The starting design is an antibody Fv that sits across the strands and adjoining loops of its target, a DUF6265 domain-containing protein from Bacteroidota. All structures and outcomes described here are computed predictions, not experimental measurements.

Target: MKKLILIILPLLIFSCKNPAASLVVTEAEATNFDWLLGNWRRTNEQEDRETFESWSKKNKTEYHGFGYTLQNNDTIWKETINLVELNGIWRFEVAGKGETKPTVFKLTKFGKEEFICENPENEFPKLIQYYKEADNLKAMITDEEMKISFNFKKIHSLKKK

Starting design: VH: QVQLVQSGAEVRKPGASVKVSCKASGDTSSNFEISWVRQAPGQGLEWMGGIFFFDDKTNYAQAFQGRVTITANESTSTAYMELSSLRSEDTAIYYCARTPPGADFFPYWGAGTLVTVSS VL: DIQMTQSPSTLSASIGDRVTITCRASEGISGGLAWYQQKPGKAPKLLIYKENGLRSGAPSRFSGSGSGTDFTLTISSLQPDDFATYYCQQYYNSPYTFGGGTKLEIK

The two are predicted to dock like this:
Amino acid sequence: MKKLILIILPLLIFSCKNPAASLVVTEAEATNFDWLLGNWRRTNEQEDRETFESWSKKNKTEYHGFGYTLQNNDTIWKETINLVELNGIWRFEVAGKGETKPTVFKLTKFGKEEFICENPENEFPKLIQYYKEADNLKAMITDEEMKISFNFKKIHSLKKK
Amino acid sequence: QVQLVQSGAEVRKPGASVKVSCKASGDTSSNFEISWVRQAPGQGLEWMGGIFFFDDKTNYAQAFQGRVTITANESTSTAYMELSSLRSEDTAIYYCARTPPGADFFPYWGAGTLVTVSS
Amino acid sequence: DIQMTQSPSTLSASIGDRVTITCRASEGISGGLAWYQQKPGKAPKLLIYKENGLRSGAPSRFSGSGSGTDFTLTISSLQPDDFATYYCQQYYNSPYTFGGGTKLEIK
């Protein structure tokens, strides 16, 4: 009467008859962006700037990002990001200061430690990629003509502001 | 497409001021900088200064400090450059240029505004 | 201020020639360098960013190289459309200074 639990996959697998389908569903249902969590500092930027990004998790379907850039201790840029699942589709919703309507990018690819989101109607960028590389976070933005890369290292706390 | 539309040509006398406008279109974000670059006849490019639309923070080249004022109107996505105490040497084409997020090179330029300073 | 010294100021060349234009920064700029092409009566046009990143749509005969303080723009086989003035620009630290320009003329 022991080890019945070992033979039976989690309750979510109960809705799937195929063990292979259960494994695929388990990986898909375990899709998360927890590899984003924490505080990050950009390492590949011009000398007079410091860019920071932080990620937190509200629930299984919602992550919040916050990015800002300092130049000579003044905030020159900031944005908020909602990474949210709505109606089975993950969205990357970006809003800058004073923006009442976010710019929405649809996730078109995601894996264990990567996602790509796209908005072909946006002028720049049209595509945003995030991925983890060892302990570092990487991002890239592009529009078919040029791309800009962001290399982030994890930090313990954000710089003020 | 990102487009920068500049105001028309200007003629001024020495000692006057001029104000040139640059309207950005094709992007509603306020997370970019507009810079002003001038070019006198037969001369090279000279960066004058720029403004971040986020907080109206300005940065000026030392050569123009005290004579140039750069402002922005976020609601119209328009930047302005005002140059005072004009001299004949200020005769130039004045360009606005826009940076992409996360870098300060200029993929986007206005067509330029000719400012002529003559007595 | 970071000074950008560009040479030569004028360069005469023939169609098909390999052309090299140089740009030196007064201090290290850590790859924050761009190259622009300007034709008479037109705004400058970005060719190269991050010292060697060719903008999509720019001809593949253009390439950038260099590091630290010394940078080069190369045109591998000069075409009629390439006769123009070329500027380097550092964007590592404000003010974002330009080189003096190189006018590329037909020989």

Numbering is sequential along each chain, and residues given without a chain belong to the target. CDR-H3 lies against hydrophobic Phe124, Ile141, Met146 and Ile148, while CDR-H1 and CDR-H2 cover Ile76 and Trp77. Heavy-chain Glu33 and Asp104 pair with Arg49. The light chain holds two loops, around Gln46 and Glu145. This design is the first baseline.

The first mutant combines heavy-chain P100W and F105S in CDR-H3 and is a far poorer predicted binder. Both original residues rest on Met146 and Ile148. Enlarging one and making the other small and polar probably spoils that fit, but the mutant has no reliable pose to inspect.

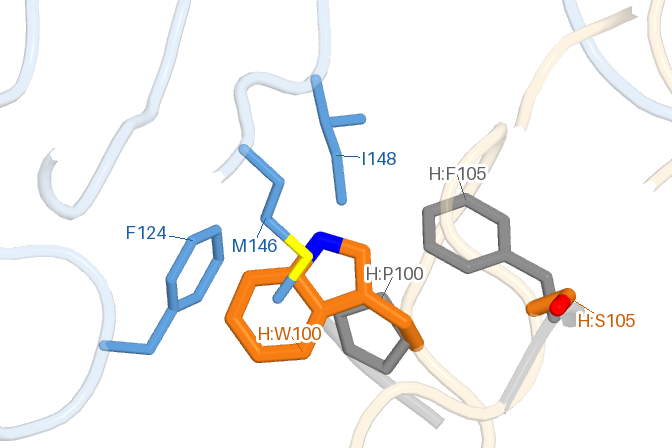
Heavy-chain P100W and F105S are overlaid on the baseline pose near Phe124, Met146 and Ile148, with old side chains gray, new ones orange and target residues blue. Here and below, any dashes link polar atoms that lie close in one sampled model; the text goes by what most predictions agree on, which may be fewer bonds.

Heavy-chain P101I with light-chain R55D and S94L gives a large predicted loss. The proline meets Phe124 and Ile141, the arginine pairs with Glu145, and the serine grazes Asp48. Aspartate could repel Glu145, although the new arrangement is too uncertain to assign blame.

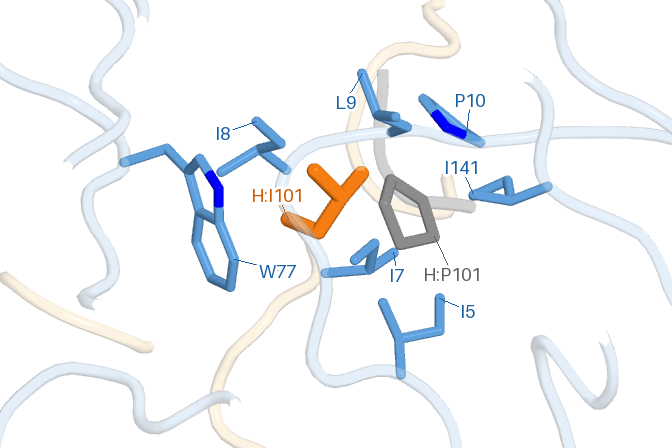
Heavy-chain P101I is shown with target residues including Ile8, Trp77 and Ile141.

Heavy-chain S29F and N31R, in CDR-H1, leave predicted affinity about level. Arginine stays against Trp77, exchanging hydrogen bonds to Trp77 and Glu79 for one to Thr103 and a salt bridge to Glu99, apparently an even trade. The phenylalanine finds no lasting partner, and neither edit is kept.

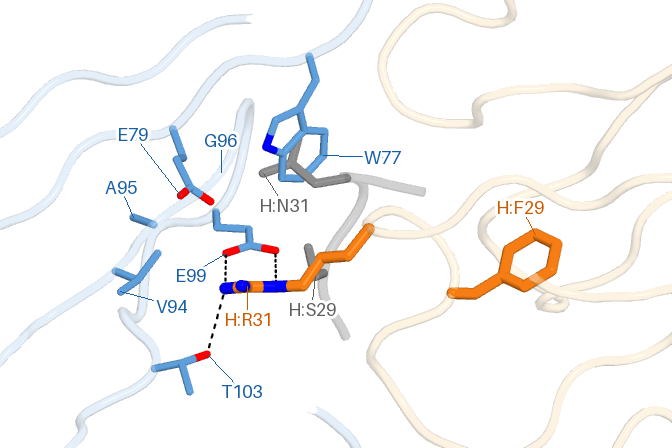
Heavy-chain N31R and S29F appear with Trp77, Glu79, Glu99 and Thr103.

With heavy-chain G102N and Y108F plus light-chain Y49F, the modelled interface deteriorates sharply. In the baseline, the glycine backbone bonds to Arg42 and both tyrosines touch Met146. Phenylalanine lacks the hydroxyl that links light-chain Tyr49 to the Lys147 backbone, one possible cause, but no dependable pose emerges.

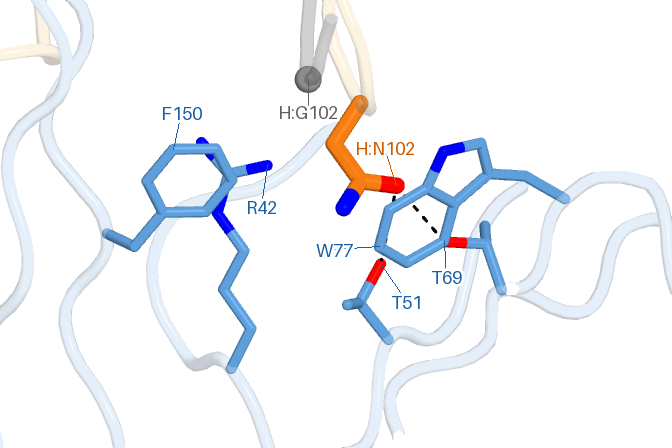
Heavy-chain G102N is shown with Arg42, Trp77 and Phe150.

Heavy-chain F52L and light-chain Y49S are together predicted to be very harmful. They remove a CDR-H2 ring lying on Arg49 and Ile76 and a framework ring lying on Met146. Smaller side chains plausibly cover these surfaces less well, though their placement is unresolved.

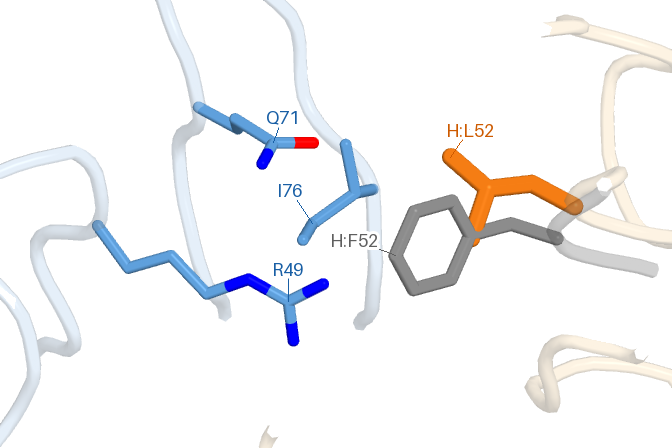
Heavy-chain F52L appears with Arg49, Gln71 and Ile76.

Heavy-chain A103D and D104N are predicted to be harmless but bring no gain. The new aspartate leans on Ile148, while asparagine hydrogen-bonds to Gln46 and Arg49. Neutral hydrogen bonding seems able to replace this CDR-H3 salt bridge to Arg49. The baseline stands.

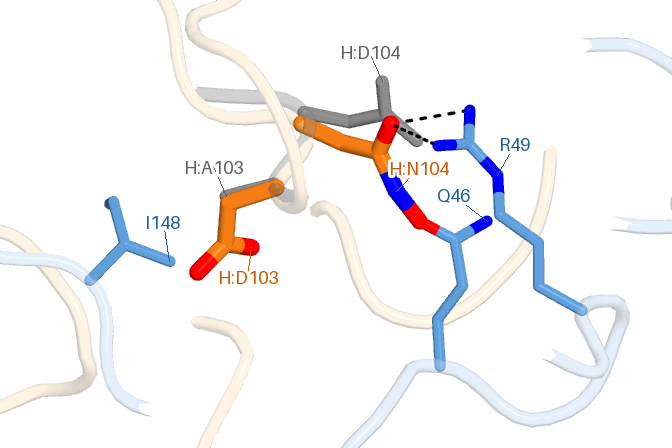
Heavy-chain D104N and A103D are shown with Gln46, Arg49 and Ile148.

Heavy-chain N31R with light-chain G32Y produces a large predicted gain. Arginine now forms a salt bridge with Glu79. In CDR-L1, where glycine made no stable contact, tyrosine lies along Glu45 and Gln46 and hydrogen-bonds to the backbone of Asn44 and Glu45. The earlier neutral mutant containing N31R points toward the tyrosine, but neither edit is tested alone. Both enter the baseline.

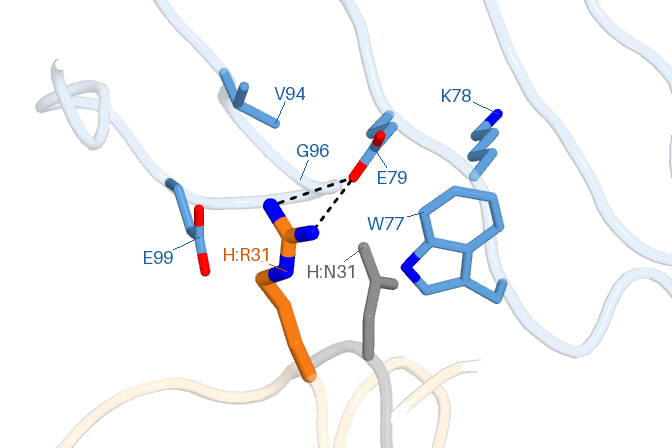
Heavy-chain N31R appears with Trp77, Glu79 and Glu99.

With heavy-chain E33Q and D104W, predicted affinity falls steeply. Both salt bridges to Arg49 disappear: glutamine hardly reaches it, and tryptophan only rests against it and Gln46. The likely lesson is that bulk cannot replace polar partners for this arginine.

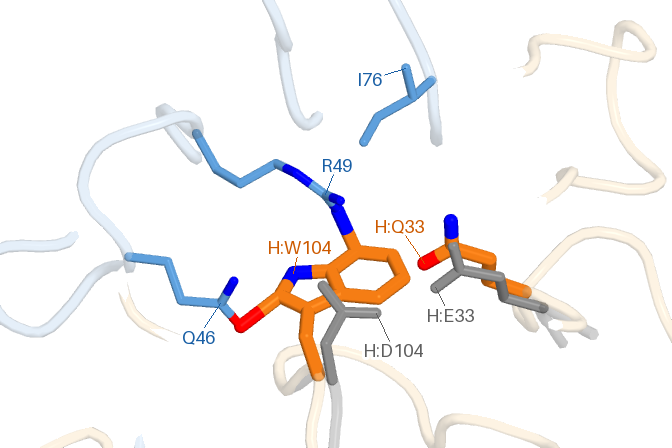
Heavy-chain D104W and E33Q are shown with Gln46, Arg49 and Ile76.

Heavy-chain S30L with light-chain R55F and N93R makes little predicted difference and is not retained. Leucine gives up a hydrogen bond to Glu99, and phenylalanine touches Glu145 and Met146 without the former salt bridge. A new ion pair between the CDR-L3 arginine and Glu47 may compensate.

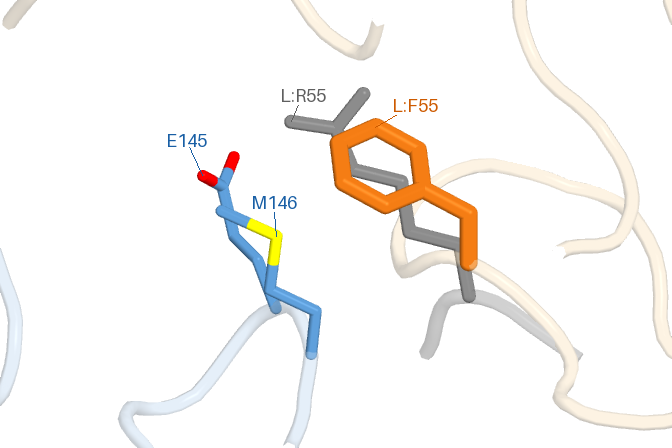
Light-chain R55F appears with Glu145 and Met146.

The mutant carrying heavy-chain F54E and light-chain Y49A and Y92R is a much poorer predicted binder. Glutamate loses Ile76 but bonds to the Lys78 and Lys97 backbone, and arginine trades contact with Gln46 for a salt bridge to Glu47. Alanine abandons Met146 and Lys147 entirely. The new polar contacts apparently cannot repay the removal of three aromatic rings.

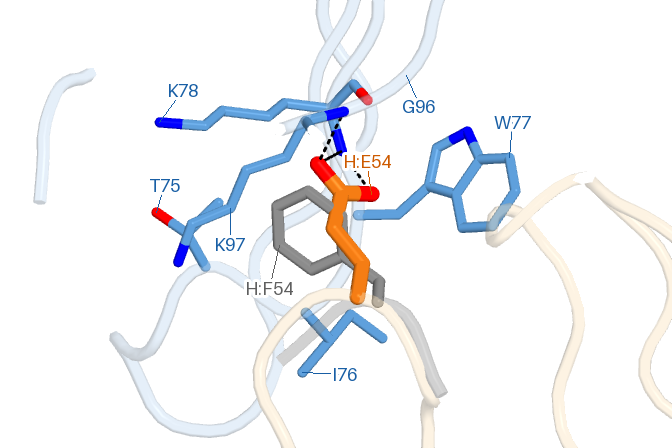
Heavy-chain F54E is shown with Ile76, Trp77, Lys78 and Lys97.

Heavy-chain P107F and light-chain Y92F bring a predicted loss. The first position still touches Met146, and the second still holds Gln46 and Glu47, so their contacts do not explain the result. Proline's restraint on the shape of CDR-H3 may matter.

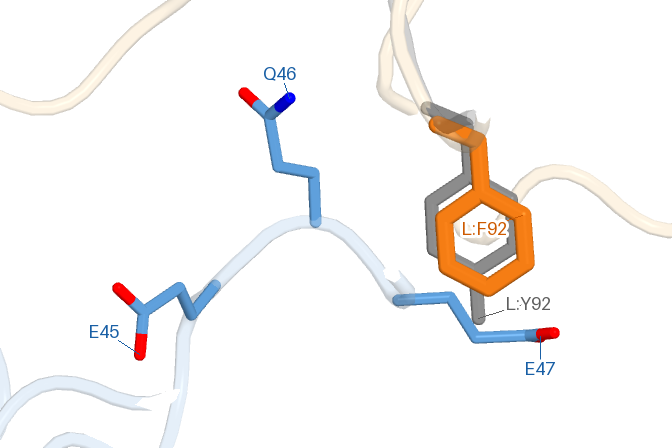
Light-chain Y92F appears with Glu45, Gln46 and Glu47.

When heavy-chain S29F accompanies two reversions, heavy-chain R31N and light-chain Y32G, the modelled interface deteriorates. Phenylalanine now reaches the target's Val94, Phe105 and Pro125. This hydrophobic contact seems insufficient to offset losing the Glu79 salt bridge and the tyrosine's hold on Asn44 through Gln46.

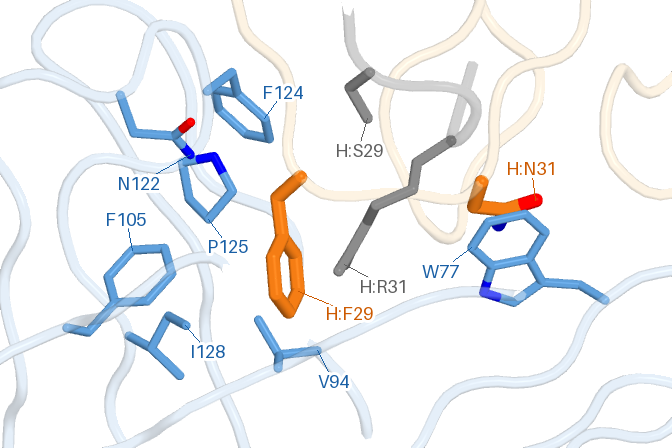
Heavy-chain R31N and S29F are shown with the target's Trp77, Val94, Phe105 and Pro125.

With heavy-chain D55S and G102Y plus light-chain N93R, predicted affinity rises. Glycine offered only a backbone bond to Arg42, whereas tyrosine extends from CDR-H3 onto Trp77, Pro125 and Ile141 and hydrogen-bonds to Glu79. A ring with a polar tip plausibly suits this hydrophobic patch and its acidic edge, though the credit may be shared. Serine exchanges a Lys97 salt bridge for contact with Ile76, and arginine pairs with Glu47. Although heavy-chain Asp104 loses its bonds to Gln46 and Arg49, this mutant becomes the baseline.

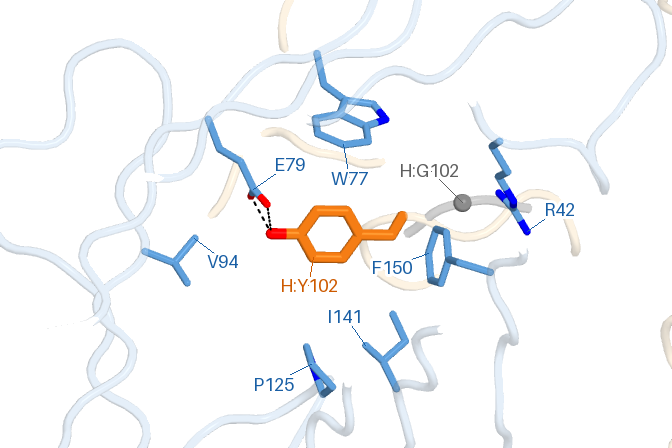
Heavy-chain G102Y appears with Arg42, Trp77, Glu79, Pro125 and Ile141.

Heavy-chain F105R with light-chain S56L and R93Y is predicted to be severely harmful. The ring on Met146 and Ile148 becomes a positive charge near Arg49, probably costing packing and adding repulsion. Tyrosine touches Glu47 and Asp48 but forfeits the salt bridge, while leucine preserves the backbone bond to Glu145.

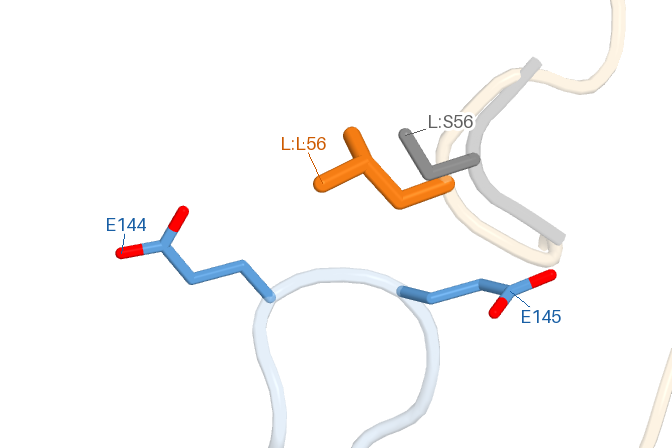
Light-chain S56L is shown with Glu144 and Glu145.

Heavy-chain F32Y, F54A and D104S yield a better predicted binder. Aspartate had been merely touching Gln46, and serine hydrogen-bonds to both Gln46 and Arg49, perhaps because a smaller group fits the altered loop. The new tyrosine only brushes Phe124, and alanine relinquishes most contact with Lys97. Serine is thus the likeliest contributor, though unproven, and all three edits carry forward.

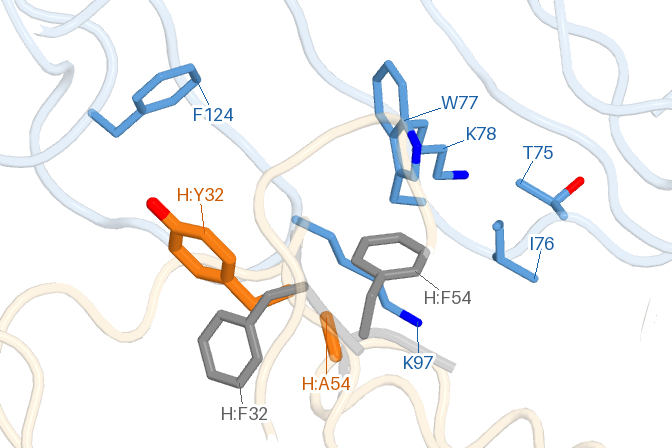
Heavy-chain F54A and F32Y appear with Ile76, Trp77, Lys97 and Phe124.

On adding heavy-chain F52L and Y102D with light-chain Y32H, predicted affinity falls. Leucine keeps contact with Ile76, and histidine stays on the Gln46 loop with different hydrogen bonding. Aspartate gains a salt bridge to Arg42 but leaves Trp77, Glu79 and Ile141, which may be the main cost.

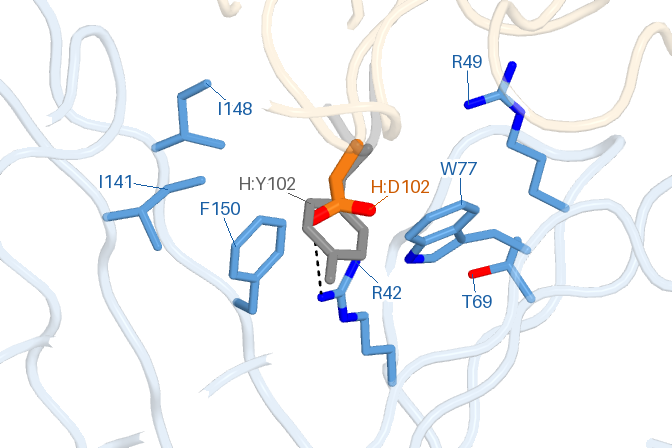
Heavy-chain Y102D is shown with Arg42, Trp77, Ile141 and Phe150.

Light-chain Y32N, E51G and R55F leave predicted affinity essentially unchanged. Asparagine retains only the Gln46 contact, glycine stays off the target as glutamate did, and phenylalanine replaces the Glu145 salt bridge with packing against Glu145 and Met146. Light-chain Tyr32 therefore appears replaceable in this setting, but the edits are not adopted.

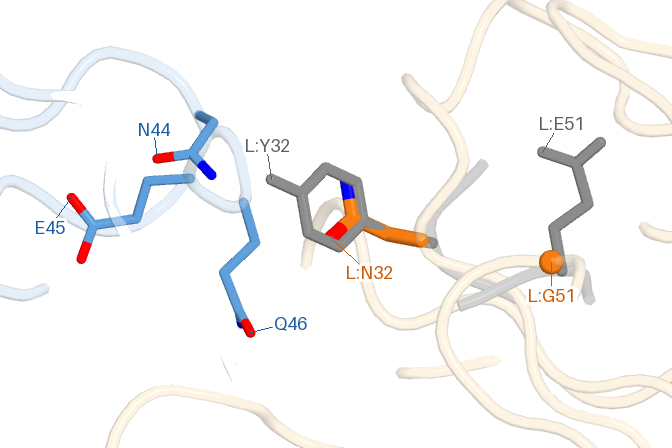
Light-chain Y32N and E51G appear with Asn44, Glu45 and Gln46.

The best design overall carries heavy-chain N31R, F32Y, F54A, D55S, G102Y and D104S with light-chain G32Y and N93R. It is a far better predicted binder than the start, and its interface is modelled with confidence.

Final design: VH: QVQLVQSGAEVRKPGASVKVSCKASGDTSSRYEISWVRQAPGQGLEWMGGIFFASDKTNYAQAFQGRVTITANESTSTAYMELSSLRSEDTAIYYCARTPPYASFFPYWGAGTLVTVSS VL: DIQMTQSPSTLSASIGDRVTITCRASEGISGYLAWYQQKPGKAPKLLIYKENGLRSGAPSRFSGSGSGTDFTLTISSLQPDDFATYYCQQYYRSPYTFGGGTKLEIK

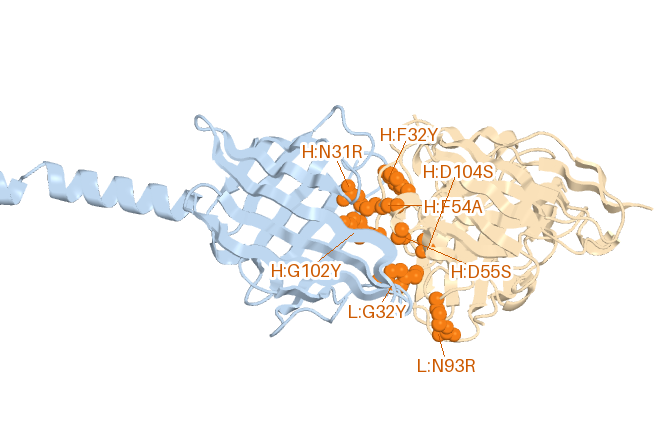
The final complex shows the target in pale blue and the binder in pale orange, with side chains changed from the start as orange spheres.

Against this target, the predictions favor a largely hydrophobic CDR-H3: heavy-chain Pro100, Pro101, Phe105 and Pro107 over Phe124, Met146 and Ile148, and heavy-chain Tyr102 against Trp77, Ile141 and Phe150 with its hydroxyl on Glu79. Arg49 appears to want polar partners, here heavy-chain Glu33 and a small hydrogen-bonding residue at heavy-chain position 104. Light-chain Tyr32, Tyr49 and Tyr92 combine packing with hydrogen bonds to the target's backbone. Arginines at heavy-chain position 31 and light-chain position 93 complement Glu79 and Glu47, though neither guarantees a gain. Light-chain position 55 accepts either arginine or phenylalanine.

The predictions disfavor mutants that replace the CDR-H3 prolines or light-chain Tyr49, put a charge at heavy-chain position 102 or 105, or strip Arg49 of its polar partners. Because every mutant combines edits, these preferences are inferences, but they suggest that a new salt bridge seldom repays the loss of a well-seated aromatic ring.